User: The target is a STAS/SEC14 domain-containing protein from a candidate division Zixibacteria bacterium.

Target sequence: MSGWHLEYSIDVDPEIRVVYEKIFGVWRISTAESFVKDYEVEVASLIKKPWARLCDLTNWKTAYPEVVDIIGQHLVWCKEHNMVWSVNVINNPVTYGQLQRMFDKGGTRKISKTFRTRSEADQFLREKGFAKKSSTTPWG

Starting nanobody, numbered sequentially along the chain: EVQLVESGGGLVQAGGSLGLSCSASGLIIRLFAMGWYRQAPGKQREFVARIWLPDSTDYADTVKGRFTISRDNAKNTVYLQMNSLKPEDTAVYYCSSLLSADDSYWGQGTLVTVSS

The predicted pose of the binder on its target:
């Protein structure tokens, strides 16, 4: 089997209610369709109460124009299903414009925050209450 | 040019069923959230049903359990199956495609009349 690259990852933390996303490379329609399908399955347990996304876009190169529309519609879905913060890590001014158009189409601009580093994004979410407790995982 | 053309409206007795279709051209419905809205005379247009990407659905409370939205991507067509119709369902039904949070494309509408 020849090698291949993941174009995204989706990791849900149900305790702090943050969805961590990593986005890679050049996105085509098929990439966006797969992402949206996987996303709705992965977050199904979160959508009845407030949750946030943290999206790492530092390895994202670009997206085809139709992808902007698809992700815009996905953001409308997220907002209608209790996403209260959309936090993005991006350090490429060229792709920043596509991201802004996605926020506009999604109607999420007021809840969208952009940071150059993961550390800043994590800090923002902690300040908004999306953080682990000060102790390790309690159990029992 | 984007066109959404609704069909299947007509007169039906209360308790009956009716199927609406929305044929799209100039737009690939697989790539858009599609929906149905309705407007009775003298009232505001109201949400009826939506099918998201990839295929999850939402319904207005007044139609849940009676109406079903679906689509056939190969035919580029969205459907609304309406069962157990009530006189209160009388309205012009519009097909829509979601372009952005603040913008949608609309069809011309098809009239559904439910008689008692």
């Amino acid at each position: 089997m020849s090698g291949w690259h993941l174009e995204y990852s989706i990791d849900v933390d149900p305790e702090i209610r943050v969805v961590y996303e990593k986005i890679f490379g050049v996105w085509r329609i098929s990439t966006a369709e797969s992402f949206v399908k996987d996303y709705e399955v992965e977050v199904a347990s979160l959508i009845k109460k407030p949750w946030a996304r943290l999206c790492d876009l530092t390895n994202w190169k670009t997206a085809y124009p139709e992808v902007v529309d698809i992700i815009g519609q996905h953001l409308v879905w997220c907002k209608e299903h209790n996403m209260v913060w959309s936090v993005n890590v991006i350090n490429n001014p060229v792709t920043y414009g596509q991201l802004q158009r996605m926020f506009d189409k999604g109607g999420t601009r007021k809840i969208s925050k952009t940071f150059r580093t993961r550390s800043e994004a994590d800090q923002f979410l902690r300040e908004k209450g999306f953080a682990k407790k000060s102790s390790t995982t309690p159990w029992g | 040019e984007v066109q959404l053309v609704e069909s299947g409206g007509g007169l039906v007795q209360a308790g009956g069923s009716l199927g609406l279709s929305c044929s799209a051209s100039g737009l690939i419905i697989r790539l858009f959230a599609m929906g149905w809205y309705r407007q009775a005379p003298g009232k505001q247009r109201e949400f009826v049903a939506r099918i998201w990407l990839p295929d999850s659905t939402d319904y207005a409370d007044t139609v849940k359990g009676r109406f079903t939205i679906s689509r056939d991507n190969a035919k580029n067509t969205v459907y609304l199956q309406m069962n157990s119709l009530k006189p209160e369902d009388t309205a012009v039904y519009y097909c829509s495609s979601l372009l952005s949070a603040d913008d949608s494309y609309w069809g011309q509408g098809t009239l559904v009349t439910v008689s008692s």

Advisor: The structures and binding outcomes here are all predictions, with no measured affinities behind them.

User: Could A33R cost the binder some of its grip on the target?

Advisor: No, the predicted grip tightens, making this the best design so far. Arg33 in CDR1 keeps alanine's backbone hydrogen bond to target Gln73 and takes over binder Arg50's salt bridge with Glu80. Binder Phe32 gains contact with target Asp69, while Trp52 leaves Val76 and Glu80. Arginine may be better placed here to pair with that acid.

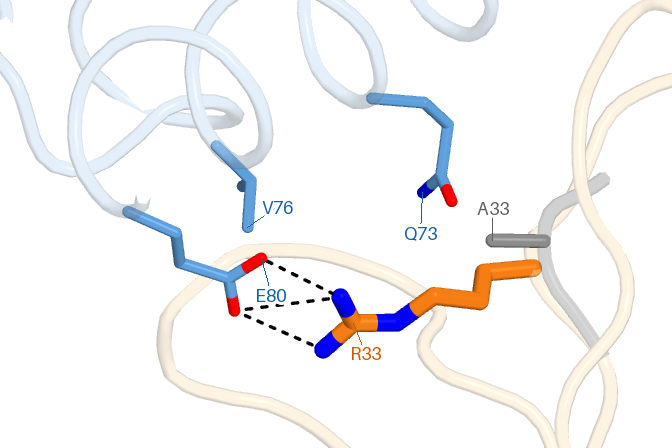
A33R near target Gln73, Val76 and Glu80, with the old side chain gray, the new one orange and target residues blue. Here and below, any dashes link polar atoms that lie close in one sampled model; a bond that most other predictions lack is treated as absent in the text.

User: State how R30N/F32K/W52I/L99S alters the interaction.

Advisor: The predicted interaction is greatly diminished, so the mutant is dropped. It cannot be placed reliably on the target. Previously, Arg30 paired with target Glu33, Phe32 lay against Asp69 and Gln73, Trp52 met Glu40 and Trp77, and Leu99 grazed Gln73. Losing a charge pair and aromatic surface together may be too much.

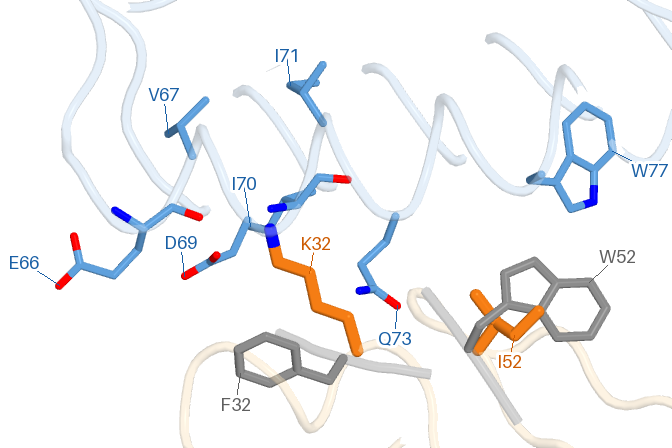
F32K and W52I, overlaid on the earlier pose, near target Asp69, Gln73 and Trp77.

User: Is R30T/W52F/L53T/L98V expected to keep, gain or lose binding?

Advisor: It is likely to lose a great deal, and no dependable binding arrangement emerges. Besides replacing Arg30 and Trp52, it shrinks Leu53, which touched target Glu33 and Ile70, and Leu98, which covered Val76. Smaller side chains may leave gaps, but no single mutation can be blamed.

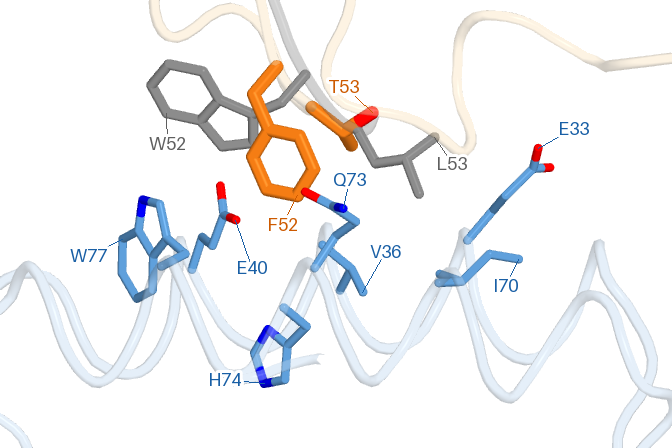
L53T and W52F near target Glu33, Glu40, Ile70 and Trp77.

User: What would you expect from S104T?

Advisor: Expect stronger binding, probably, and this becomes the best design so far. Neither serine nor threonine at this CDR3 position stays in touch with the target, so contacts do not explain the gain.

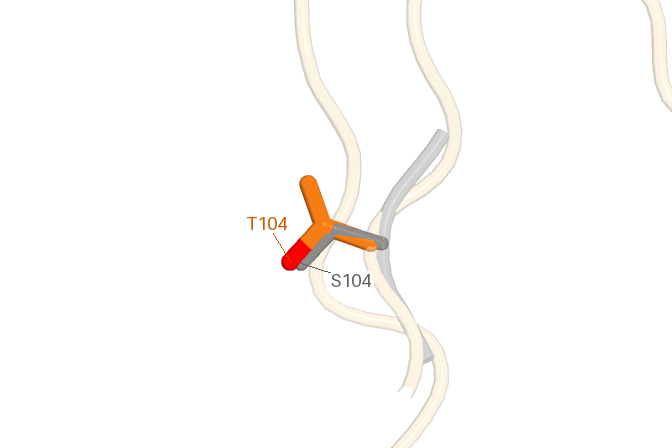
S104T, with no target residue close enough to be drawn.

User: Could P54A loosen the grip?

Advisor: No, the predicted grip stays about as before, and the mutation is not kept. In CDR2, alanine rests against target Lys37 as proline did. Binder Trp52 trades its hydrogen bond to target Glu40 for contact with Val76 and Glu80, and Leu53 shifts from Glu33 to Gln73. These exchanges seem to balance.

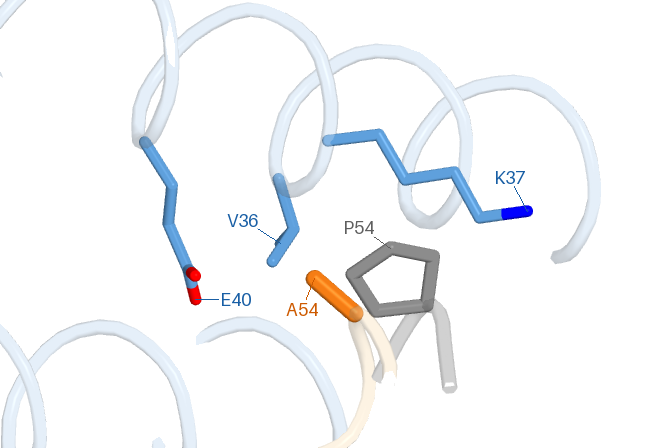
P54A near target Val36, Lys37 and Glu40.

User: State how R30Y/L98D/L99R/S100Q affects the interaction.

Advisor: It is sharply diminished in the prediction, which finds no trustworthy placement. Tyrosine cannot replace Arg30's charge pairing with target Glu33, and aspartate brings a charge where Leu98 covered Val76. Leu99 and Ser100, both beside target Lys105, change too, so the causes cannot be separated.

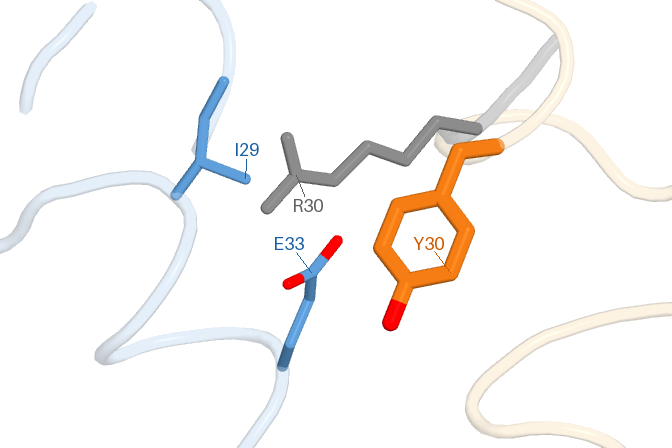
R30Y, overlaid on the earlier pose, near target Ile29 and Glu33.

User: Should L31F/F32R/W52H/L98Q keep, gain or lose binding?

Advisor: It is likely to lose heavily, and how it would sit is uncertain. Leu31, which lay against target Ile29, Glu66 and Ile70, grows larger, while Phe32, Trp52 and Leu98 become more polar. That may deprive the target helix carrying Gln73, Val76 and Trp77 of nonpolar partners.

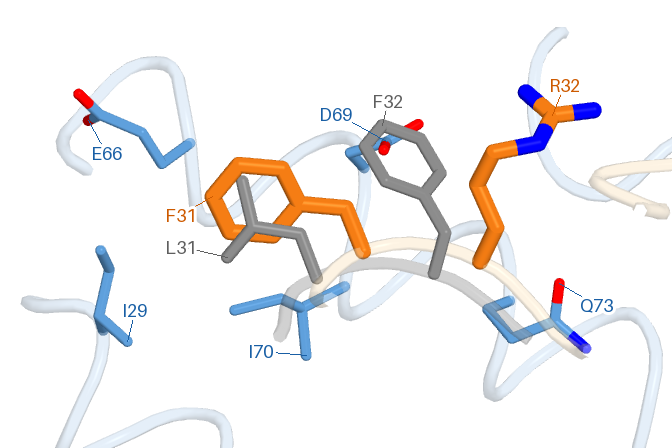
L31F and F32R near target Ile29, Glu66, Asp69, Ile70 and Gln73.

User: What would you expect if I28T/L31F/P54A/D55G were applied?

Advisor: Expect stronger binding, probably, and all four mutations enter the best design so far. Phe31 meets target Ile29, Glu66 and Ile70 as leucine did, perhaps filling the space better. Ala54 stays against Lys37, and binder Trp52 and Leu53 shift as with P54A alone. Positions 28 and 55 make no lasting target contact before or after. P54A was neutral by itself, but the gain cannot be assigned to any one mutation.

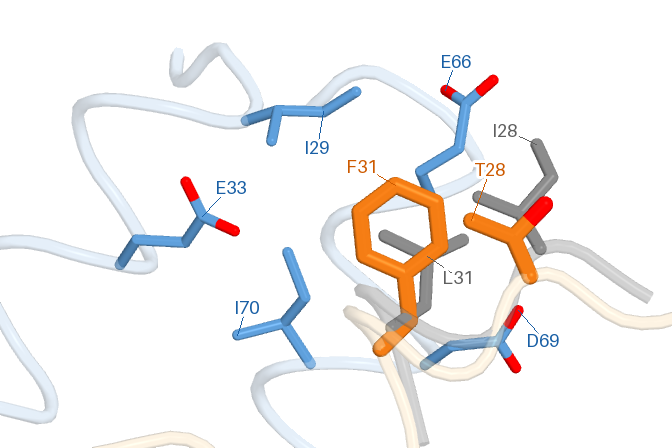
L31F and I28T, with target Ile29, Glu66 and Ile70.

User: Could A54V cost some grip?

Advisor: No, the modelled grip is about the same, so Ala54 stays. Valine keeps the contact with target Lys37 and also reaches Val36, without apparent benefit. This position seems tolerant of small nonpolar residues.

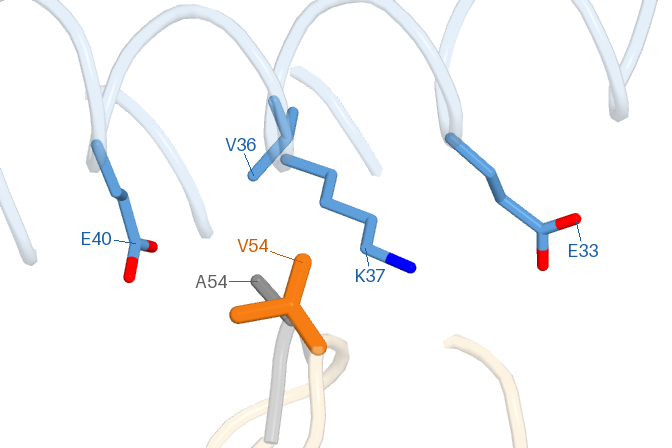
A54V near target Val36 and Lys37.

User: State how W52F alters the interaction.

Advisor: The predicted interaction is diminished. Binder Trp52 now spans target Val76, Trp77, Glu80 and His81, whereas phenylalanine retains only Trp77. A single ring appears too small to cover this patch.

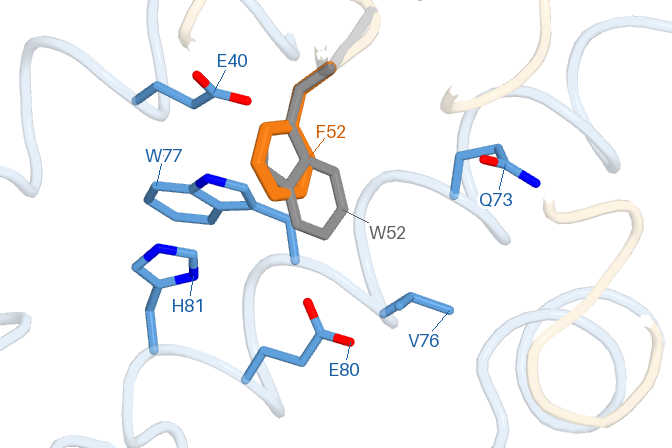
W52F near target Val76, Trp77, Glu80 and His81.

User: Is W52M expected to keep, gain or lose binding?

Advisor: It is likely to lose binding. Methionine holds none of tryptophan's contacts consistently. Binder Ala54 also leaves target Lys37, and Ser56 loses its hydrogen bond to Glu40, suggesting that the broad ring helps seat the rest of CDR2.

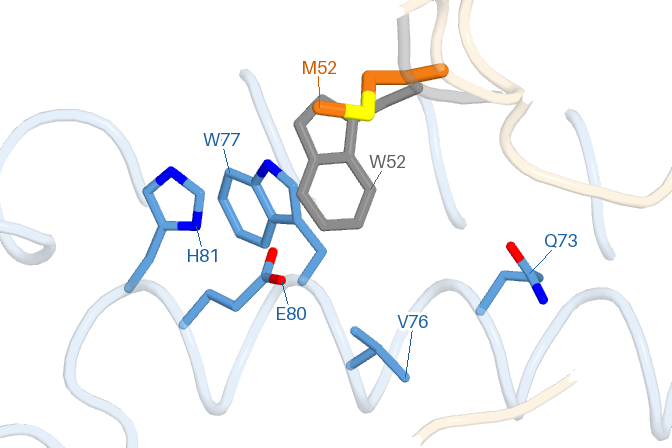
W52M near target Val76, Trp77, Glu80 and His81.

User: What would you expect from W52I?

Advisor: Weaker binding is likely. Isoleucine only brushes target Glu40 and Trp77, and binder Ser56 again loses its hydrogen bond. Hydrophobicity alone seems insufficient without tryptophan's reach and flat face.

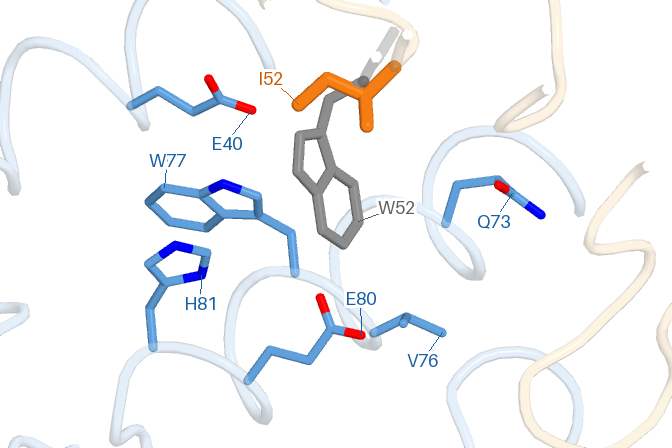
W52I near target Glu40, Val76 and Trp77.

User: Could L98D weaken the binder's grip?

Advisor: Yes, the predicted grip loosens greatly. This CDR3 residue keeps its backbone hydrogen bond to target Gln73 but loses contact with Val76. Aspartate probably also pays for shedding water to put its charge beside a nonpolar surface.

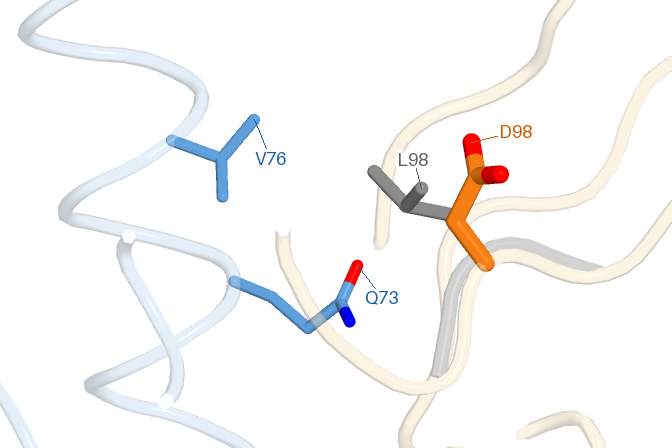
L98D near target Gln73 and Val76.

User: State how R30P changes the interaction.

Advisor: It is greatly diminished in the prediction. Proline gives up the salt bridge with target Glu33 and offers no stable contact in return. Binder Ile29 replaces Phe31 against target Glu66, Leu53 leaves Gln73, and Ala54 gains Glu40. Both the missing charge and proline's constraint on the CDR1 backbone may contribute.

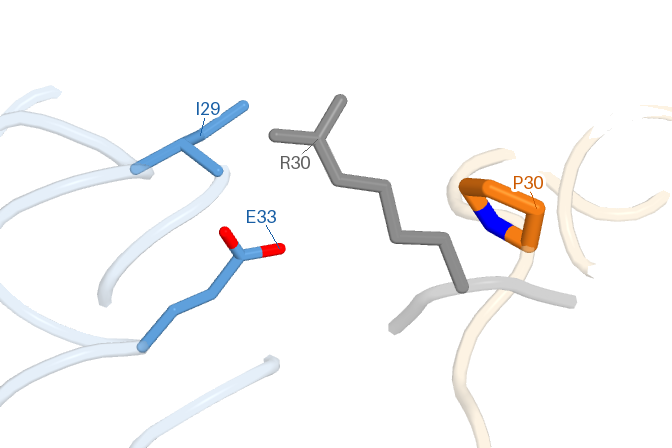
R30P near target Ile29 and Glu33.

User: Would W52Q keep, gain or lose binding?

Advisor: It is likely to lose binding. Glutamine still touches target Trp77 but misses Val76, Glu80 and His81. Like the other single replacements here, it apparently cannot cover the surface that tryptophan does.

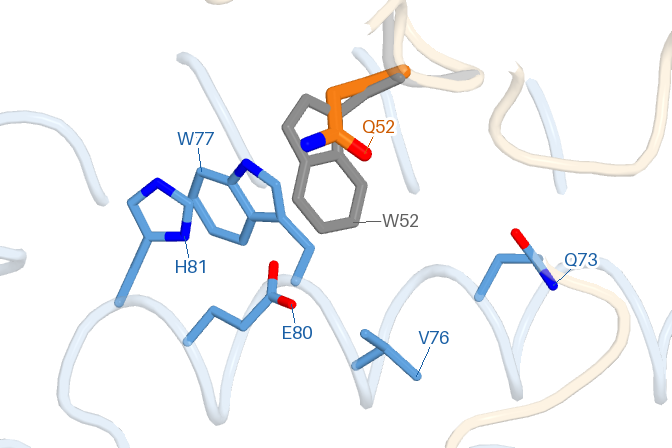
W52Q near target Val76, Trp77, Glu80 and His81.

User: What would you expect from L98V?

Advisor: Expect weaker binding, though the loss is smaller than with aspartate. The backbone hydrogen bond to target Gln73 survives, but the shorter valine no longer reaches Val76. Together, the two mutants suggest that both length and nonpolar character matter here.

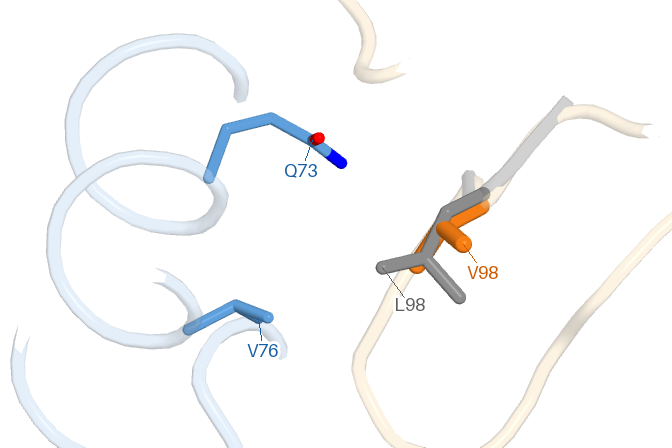
L98V near target Gln73 and Val76.

User: Which design is best overall, and what does this target want from a binder?

Advisor: The best carries I28T/L31F/A33R/P54A/D55G/S104T. It is predicted to bind far better than the starting nanobody, and its interface is modelled with confidence.

Final sequence: EVQLVESGGGLVQAGGSLGLSCSASGLTIRFFRMGWYRQAPGKQREFVARIWLAGSTDYADTVKGRFTISRDNAKNTVYLQMNSLKPEDTAVYYCSSLLSADDTYWGQGTLVTVSS

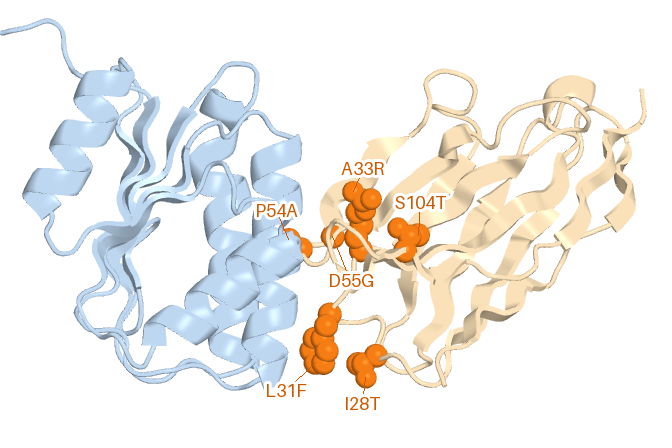
The final complex, with the target pale blue, the binder pale orange and side chains that differ from the start as orange spheres.

The predictions favor arginines at binder positions 30 and 33, pairing with target Glu33 and Glu80. They also favor tryptophan at 52, spanning the helical patch around target Trp77, and leucine at 98, long enough to reach Val76. The backbones of Arg33 and Leu98 hydrogen-bond to target Gln73.

Binder Phe31, Phe32 and Leu53 supply nonpolar cover around target Ile29, Asp69 and Ile70, though none was tested alone. Binder Ser56 hydrogen-bonds to target Glu40, while Ser100 and Ala101 hold CDR3 against Lys105 and Gly106. Position 54 accepts proline, alanine or valine.

The predictions argue against smaller side chains at 52, a shorter or acidic one at 98, proline at 30, and replacing several of these anchoring residues at once.